The target is a type II toxin-antitoxin system RelE/ParE family toxin from Brevundimonas, and the binder is an 83-residue minibinder.

Target sequence: MRIRLSPDAIQDRRRVIAFLQNVNPNAARRASQTIIGAIAQLAQTPLMGIDLDGLRHLYIRFGDSGYVVQYRVDADTVFVARIFHAREER
Starting binder: MLYESRFPDPKDGSWDLIVVEVDSLLEALKRAAEKAKKEGVKTFEIVLPDENGTLIEVEVPADAEIDEEVVKRVLEEFERLKQ

Backbone model:
Amino acid sequence: MRIRLSPDAIQDRRRVIAFLQNVNPNAARRASQTIIGAIAQLAQTPLMGIDLDGLRHLYIRFGDSGYVVQYRVDADTVFVARIFHAREER
Amino acid sequence: MLYESRFPDPKDGSWDLIVVEVDSLLEALKRAAEKAKKEGVKTFEIVLPDENGTLIEVEVPADAEIDEEVVKRVLEEFERLKQ
């Protein structure tokens, strides 16, 4: 399946990585790769996230916390809408 | 190694994305350039993290002949943008 990123998701990824850079730059680099690797898996396994009211949530573990990718699945496309740190109230 | 490339959609500001696991930047760029040509976009971006995890987006002309010279130019631009 095709993967598309919203403008918000692109900025979200920058924001969540920037936060980690302030505390642990080496972990920020690893987190960046972990997030894109998880998004890439959605091309092959689009339904792996948990469906919450028609918007799927892919939970990504990283250290003591993690990230959430909010996405939807259209006919041939995984559309990534938002990316949050797991401790963000969303 | 995972390589991320992005292709702009001018209609809504979203980006088409590929992620490839390949042995070299050269191969990643070849895959991205083929997609860019098929989609008819003028440029694409290869996304490279610096040592701190900052994502550096390097623009590549879609009509570029992907070879080691292009790889060298991408890496030089990556280093310049890191500053």
């Amino acid at each position: 399946m095709r993967i598309r990123l919203s403008p918000d998701a692109i900025q979200d990824r920058r924001r969540v990585i920037a936060f980690l850079q302030n505390v642990n730059p080496n972990a920020a680099r690893r987190a960046s790769q972990t997030i894109i690797g998880a998004i890439a898996q959605l091309a092959q396994t689009p339904l792996m996230g948990i469906d919450l009211d028609g918007l799927r949530h892919l939970y990504i573990r990283f250290g003591d916390s993690g990230y959430v990718v909010q996405y939807r699945v259209d006919a041939d496309t995984v559309f990534v809408a938002r990316i949050f740190h797991a401790r963000e109230e969303r | 190694m995972l390589y991320e490339s992005r292709f702009p959609d001018p209609k809504d500001g979203s980006w088409d994305l590929i992620v490839v696991e390949v042995d070299s930047l050269l191969e990643a760029l070849k895959r991205a350039a083929e997609k860019a040509k098929k989609e008819g976009v003028k440029t694409f971006e290869i996304v490279l993290p610096d040592e701190n995890g900052t994502l550096i987006e390097v623009e590549v002309p879609a009509d570029a002949e992907i070879d080691e010279e292009v790889v060298k130019r991408v890496l030089e631009e990556f280093e310049r943008l890191k500053q």

The structures below are computed, and so is every verdict on whether a swap strengthens, weakens or preserves binding; none of it has been measured.

The first mutant is E4→F. E4 sits on the binder's first strand, where its acidic side chain forms a salt bridge with the target's R13 and also rests against the target's I36. With the swap, predicted affinity decreases sharply, and the starting design remains the running best. The model finds no placement of F4 reliable enough to read contacts from. A likely reason is that phenylalanine has no charge with which to answer the arginine.

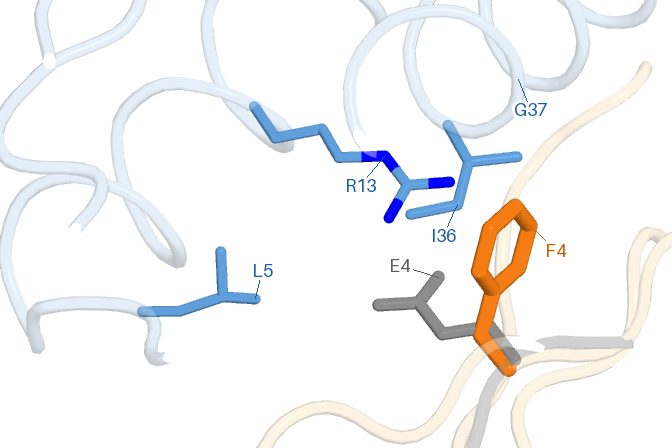
Close-up of E4→F, with the mutant laid onto the earlier design's pose: old side chain in gray, new one in orange, and target residues L5, R13, I36 and G37 in blue. Here and below, any dashes link polar atoms that lie close in one sampled model; a bond that most other predictions lack is treated as absent in the text.

The next mutant, D67→S, changes a loop residue of the binder. D67 has no lasting contact with the target, and the swap trades its negative charge for a small polar side chain. The mutant scores level with the running best, so binding is predicted to be essentially unchanged and the swap is not carried forward. S67 makes no lasting contact either, which fits a position that plays little direct part in the interface.

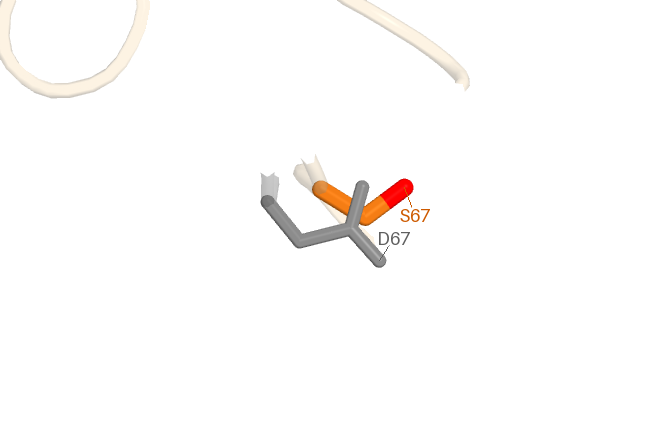
Close-up of D67→S, where no target residue is close enough to be drawn.

G53→S falls on the binder's fourth strand. G53 has no side chain beyond a hydrogen and makes only slight contact with the target's I17, Q21, A28, R29 and S32. This swap is predicted to diminish binding, and the running best stands. S53 does gain a hydrogen bond to the target's S32, and the binder's L2 and E51 pick up contacts of their own. Against that, N52 no longer packs on the target's P25, T54 loses its hydrogen bond to Q21, and L55 comes away from R13. The added side chain may cost more in neighboring contacts than its new hydrogen bond returns.

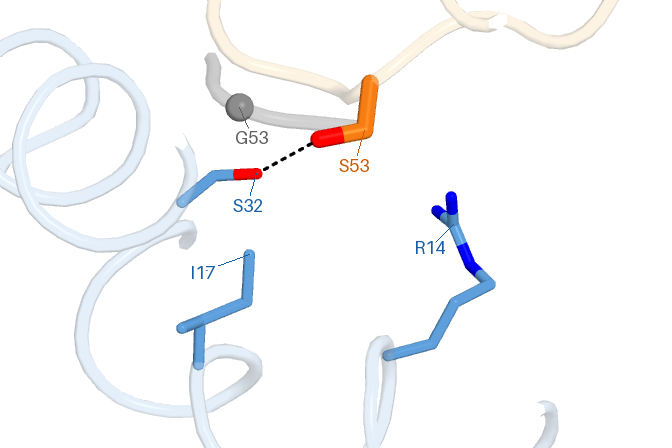
Close-up of G53→S, with the old binder laid onto the new pose and target residues R14, I17 and S32 drawn.

One residue along the same strand, T54→N replaces one polar side chain with another. T54 hydrogen-bonds to the target's Q21. The mutant scores above the running best and takes its place, so N54 is carried forward. N54 keeps the hydrogen bond to Q21, while the neighboring N52 loses its packing on P25. Both side chains can hydrogen-bond, so the contacts alone don't explain the predicted gain.

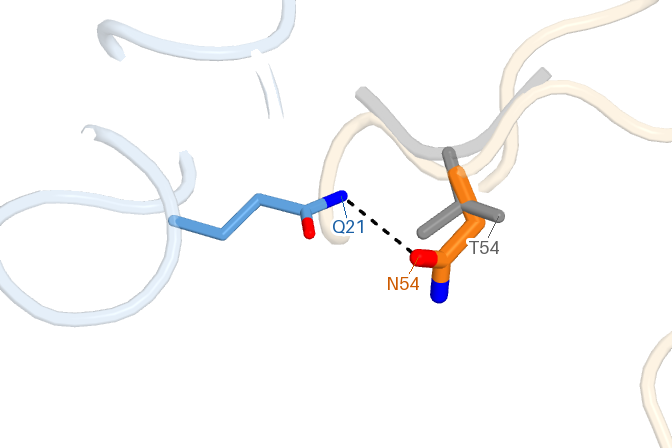
Close-up of T54→N, with target residue Q21 drawn.

E4→F now comes up again, this time in the background that carries N54. E4 still has its salt bridge with the target's R13 and its packing against I36. Predicted affinity again drops by a wide margin, and the running best is unchanged. As before, F4 has no dependable modelled placement. The loss of charge opposite R13 remains the simplest inference, and N54 does nothing to rescue it.

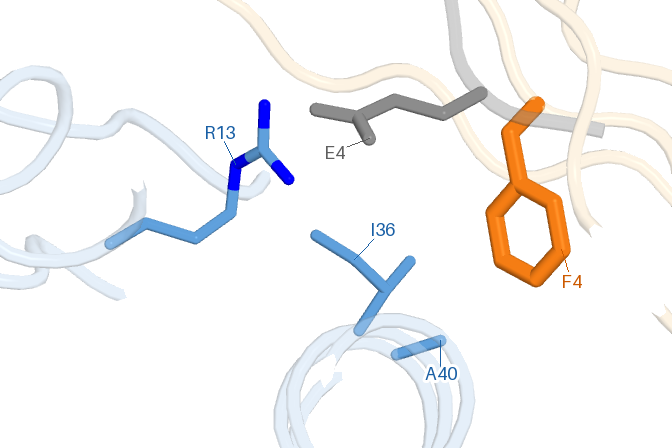
Close-up of E4→F in the N54 background, with target residues R13, I36 and A40 drawn.

A33→K is on the binder's first helix, at a position with no lasting contact to the target. The swap turns a small, neutral side chain into a long, positively charged one. It scores below the running best and is dropped. K33 makes no lasting contact either, so the contacts offer no direct explanation. One possibility is that extra positive charge is unwelcome near a target surface rich in arginine.

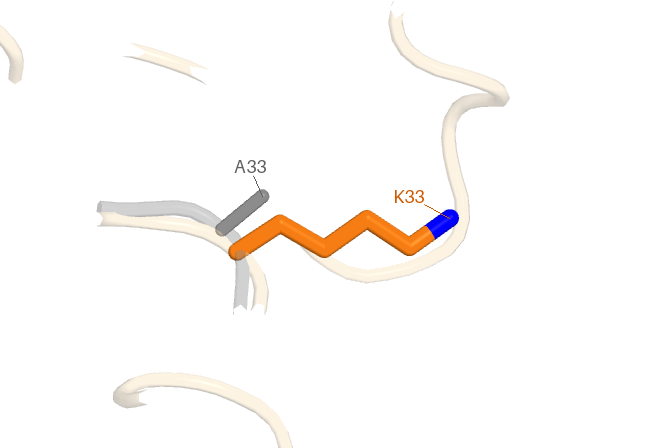
Close-up of A33→K, where no target residue is close enough to be drawn.

R6→W returns to the first strand. R6 packs on the target's I10, although its positive charge lies close to two target residues of the same charge, R13 and R14. The swap removes that like-charge pairing and brings in a large aromatic side chain. Binding is predicted to diminish greatly, and the running best keeps R6. W6 still packs on I10, and N52 even regains its packing on P25. The listed contacts therefore don't account for the size of the predicted loss.

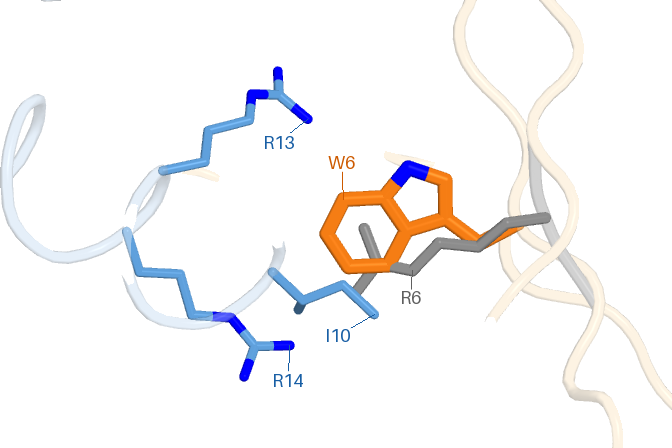
Close-up of R6→W, with target residues I10, R13 and R14 drawn.

L17→F sits on the binder's second strand, which pairs with a target strand. L17 exchanges backbone hydrogen bonds with the target's I3, and its side chain packs on I3, L5 and I36. The mutant scores far below the running best and is not kept. F17 holds on to the backbone pairing and still packs on I3 and L5, but it touches I39 instead of I36, and the binder's D9 loses its packing on R4. Both side chains are greasy, so the larger aromatic ring may simply fit this pocket less well.

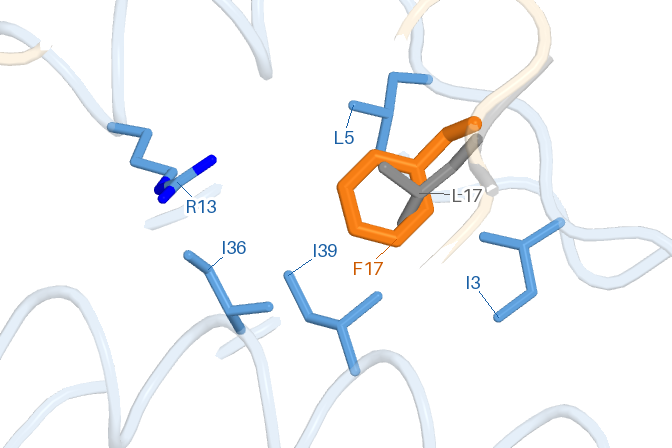
Close-up of L17→F, with target residues I3, L5, R13, I36 and I39 drawn.

E4→I tests a branched aliphatic side chain in place of the glutamate that bridges to the target's R13 and packs on I36. Predicted affinity falls steeply once more, and E4 stays. The model gives I4 no trustworthy placement. Isoleucine could in principle suit a neighbor like I36, but it has nothing to offer the charge on R13, which is the likelier source of the trouble.

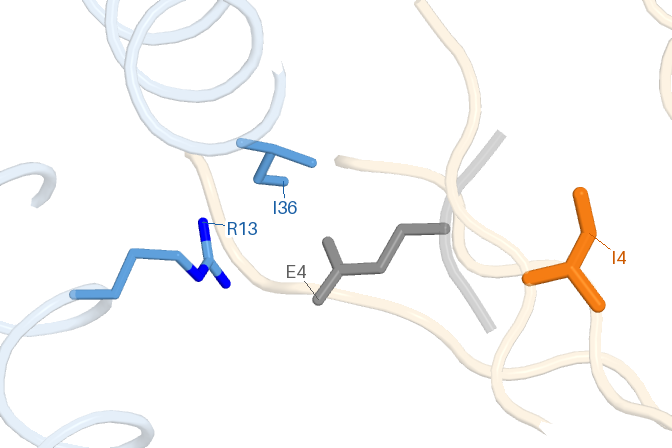
Close-up of E4→I, with target residues R13 and I36 drawn.

R6→H puts a smaller ring at the position that packs on the target's I10 and lies near R13 and R14. Histidine is usually less positively charged than arginine, so it should ease any repulsion there. Even so, the swap is predicted to diminish binding severely, and it is discarded. H6 makes only slight contact with the target's L5, the packing on I10 is gone, and N52 loses its backbone hydrogen bond to Q21. The shorter side chain probably can't cover I10 as arginine does, though W6 kept that contact and also fared badly, so this can't be the whole story for the position.

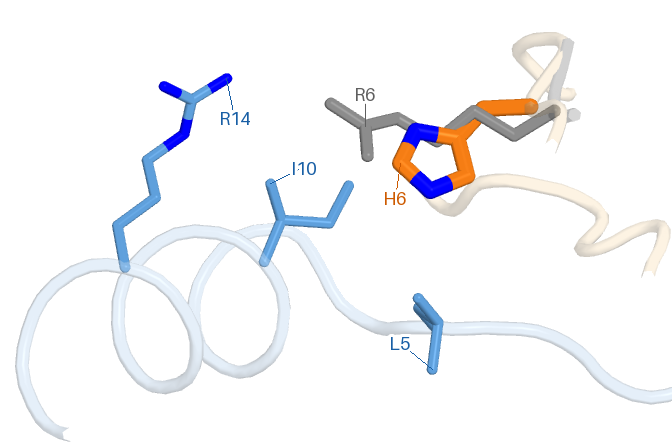
Close-up of R6→H, with target residues L5, I10 and R14 drawn.

E4→W offers the bulkiest side chain yet at the position facing the target's R13 and I36. It scores far below the running best, which does not change. W4, too, lacks a confident modelled placement. An aromatic ring can sometimes sit well against an arginine, but here it doesn't appear to replace a full negative charge.

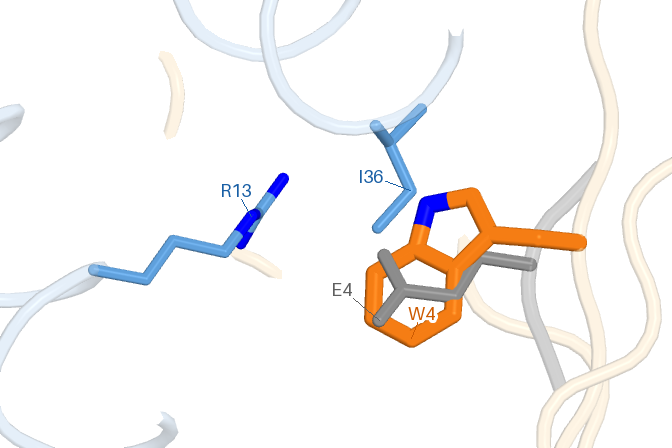
Close-up of E4→W, with target residues R13 and I36 drawn.

E4→Q is the closest match in this position's series: glutamine is nearly the same size and shape as glutamate but carries no charge. The residue it replaces makes the salt bridge with R13 and packs on I36. Predicted affinity still decreases by a large margin, and the swap is rejected. Q4 has a readable pose, with a hydrogen bond to R13 and the packing on I36 intact. Elsewhere, R6 loses its packing on I10 and D16 its salt bridge with R4. Since size and polarity are largely preserved, the missing charge is the most plausible cause.

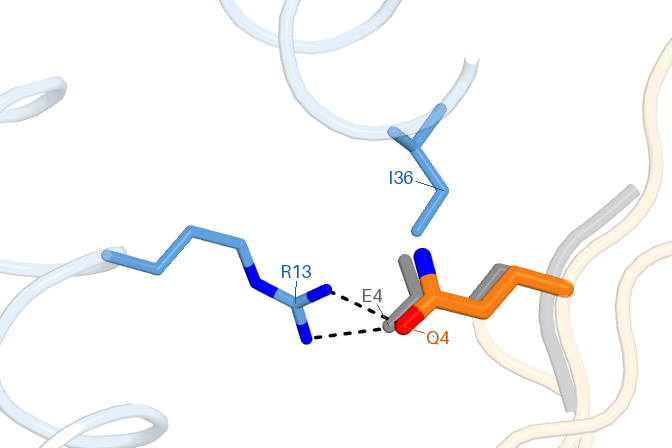
Close-up of E4→Q, with target residues R13 and I36 drawn.

E57→D keeps the charge and shortens the side chain. E57, on the binder's fourth strand, forms a salt bridge with the target's R14. The mutant is predicted to bind much more weakly, so E57 remains. D57 still forms the salt bridge, and N52 gains packing on P25, so the contact list doesn't explain the drop. The shorter reach of aspartate may make the pairing less favorable.

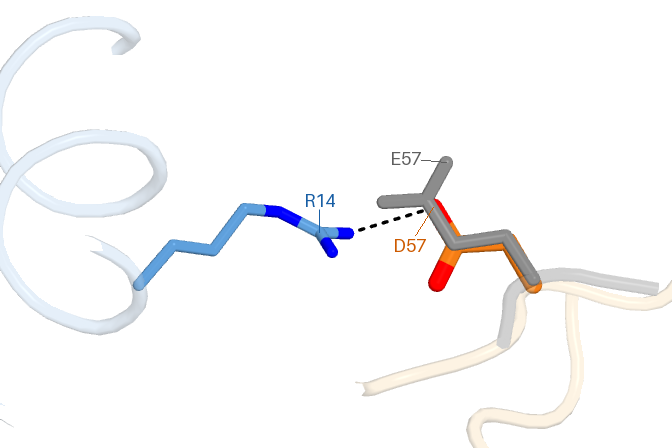
Close-up of E57→D, with target residue R14 drawn.

S14→L swaps a small polar residue on the second strand for a larger greasy one. S14 hydrogen-bonds to the target's R4. The swap is predicted to boost binding, and the mutant becomes the running best, now carrying both L14 and N54. L14 gives up the hydrogen bond but packs on R4, S6 and F79 of the target, while D9 loses its packing on R4. The broader greasy contact, F79 included, probably outweighs the lost hydrogen bond.

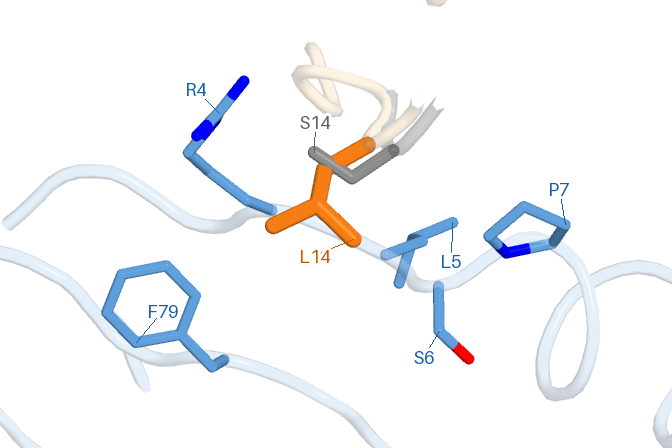
Close-up of S14→L, with target residues R4, L5, S6, P7 and F79 drawn.

L14→D revisits that position with an acidic side chain, replacing the leucine that packs on R4, S6 and F79. This mutant scores below the running best, and L14 is retained. D14 makes only slight contact with the target's R4, L5, S6, P7 and F79, although D9 packs on R4 again. Despite the nearby arginine, a charged side chain seems a poor substitute for leucine's greasy packing.

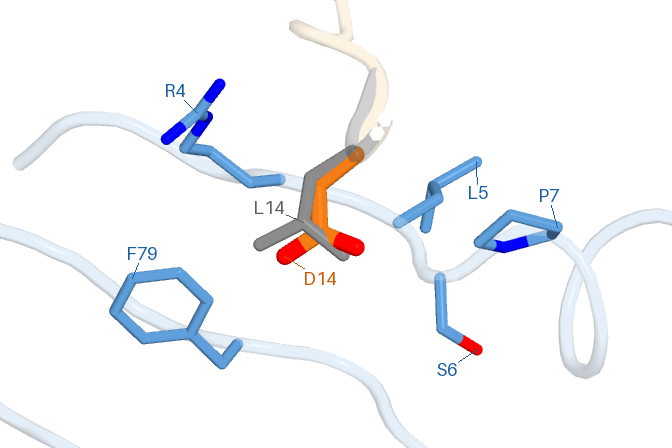
Close-up of L14→D, with target residues R4, L5, S6, P7 and F79 drawn.

G53→E asks for a long, negatively charged side chain where G53 makes only slight contact with the target's I17, Q21, P25 and R29. Predicted affinity decreases, and the glycine stays. E53 does form a salt bridge with R29 and packs on A28 and R29, and V19 gains packing on I36. However, N54 loses its hydrogen bond to Q21. As with S53, a new contact at this position comes with the loss of the hydrogen bond at position 54, which may be part of the cost.

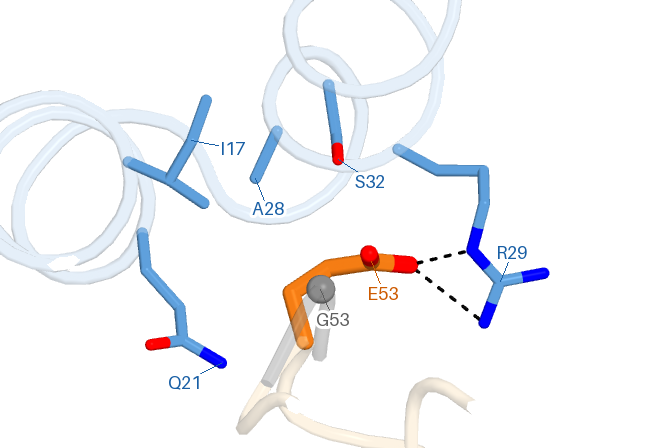
Close-up of G53→E, with target residues I17, Q21, A28, R29 and S32 drawn.

L55→F enlarges a greasy residue on the fourth strand. L55 packs on the target's R13 and R14, and its backbone hydrogen-bonds to R14. The swap scores below the running best and is set aside. F55 keeps the backbone hydrogen bond and the packing on R13, but its other packing moves from R14 to I17 and S32. Nearby, the backbone hydrogen bond to Q21 passes from N52 to G53. The bulkier ring may disturb an arrangement that leucine fits.

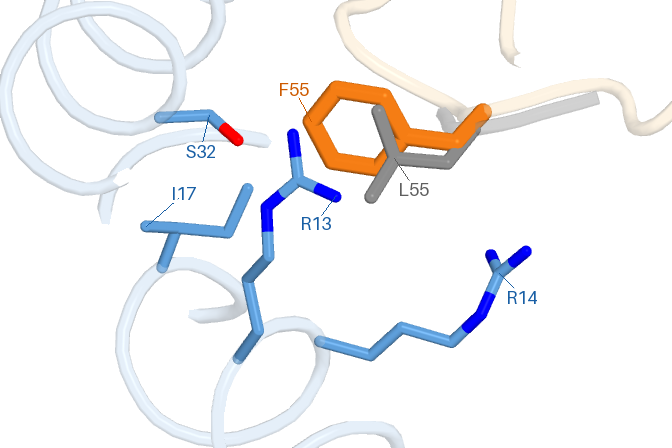
Close-up of L55→F, with target residues R13, R14, I17 and S32 drawn.

D16→Y replaces an acid on the second strand. D16 forms salt bridges with the target's R2 and R4 and packs on R4. The mutant is predicted to bind less well than the running best, so D16 stays. Y16 packs on both arginines, but the salt bridges are gone. Aromatic packing apparently doesn't make up for the lost negative charge.

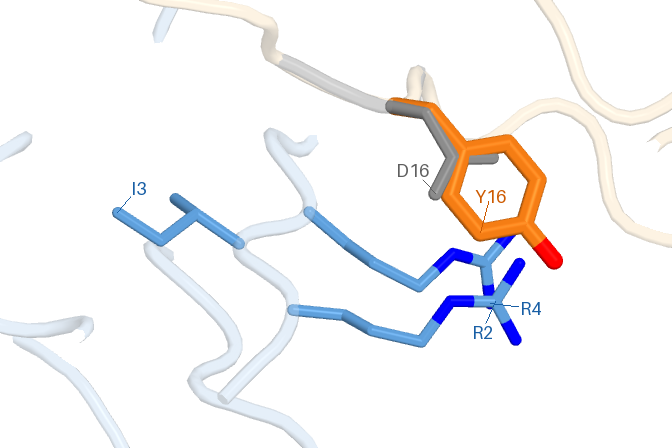
Close-up of D16→Y, with target residues R2, I3 and R4 drawn.

The overall best is therefore the starting design with T54→N/S14→L, and it scores far above the start in predicted binding.

Final binder: MLYESRFPDPKDGLWDLIVVEVDSLLEALKRAAEKAKKEGVKTFEIVLPDENGNLIEVEVPADAEIDEEVVKRVLEEFERLKQ

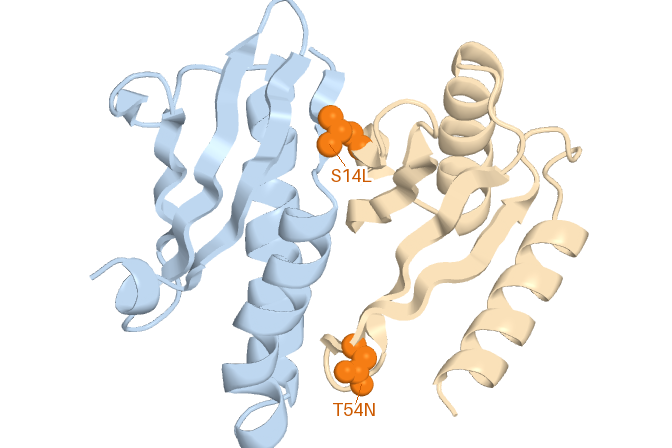
The whole final complex, with the target in pale blue, the binder in pale orange, and the side chains that differ from the start as orange spheres.

For this target, the predictions favor a binder that meets its arginines with acids and its greasy patches with well-fitted aliphatic side chains. Position 4 wants glutamate opposite R13: phenylalanine, isoleucine, tryptophan and even glutamine all score far lower. Position 57 wants glutamate opposite R14, and shortening it to aspartate is costly. Aspartate at position 16 suits R2 and R4 better than tyrosine does. D9 and D12 also form salt bridges with R4, but they were never varied, so their importance is only inferred.

Leucine is favored at position 17 against I3, L5 and I36, and at position 55 against R13 and R14; phenylalanine is worse at both. At position 14, leucine against R4, S6 and F79 is predicted to beat both serine and aspartate. Asparagine is preferred to threonine at position 54, beside Q21, though the reason is unclear. Arginine should stay at position 6 despite its like-charged neighbors, since tryptophan and histidine both do much worse. Glycine is best left at position 53, where serine and glutamate each gain a contact yet lose predicted affinity.

What to avoid, then, is removing acids that face arginines, forcing larger rings into leucine positions, or judging a swap by one new contact alone. Away from the interface, D67 tolerates serine, but lysine at position 33 is predicted to hurt, so a lack of direct contact doesn't make a position free to change.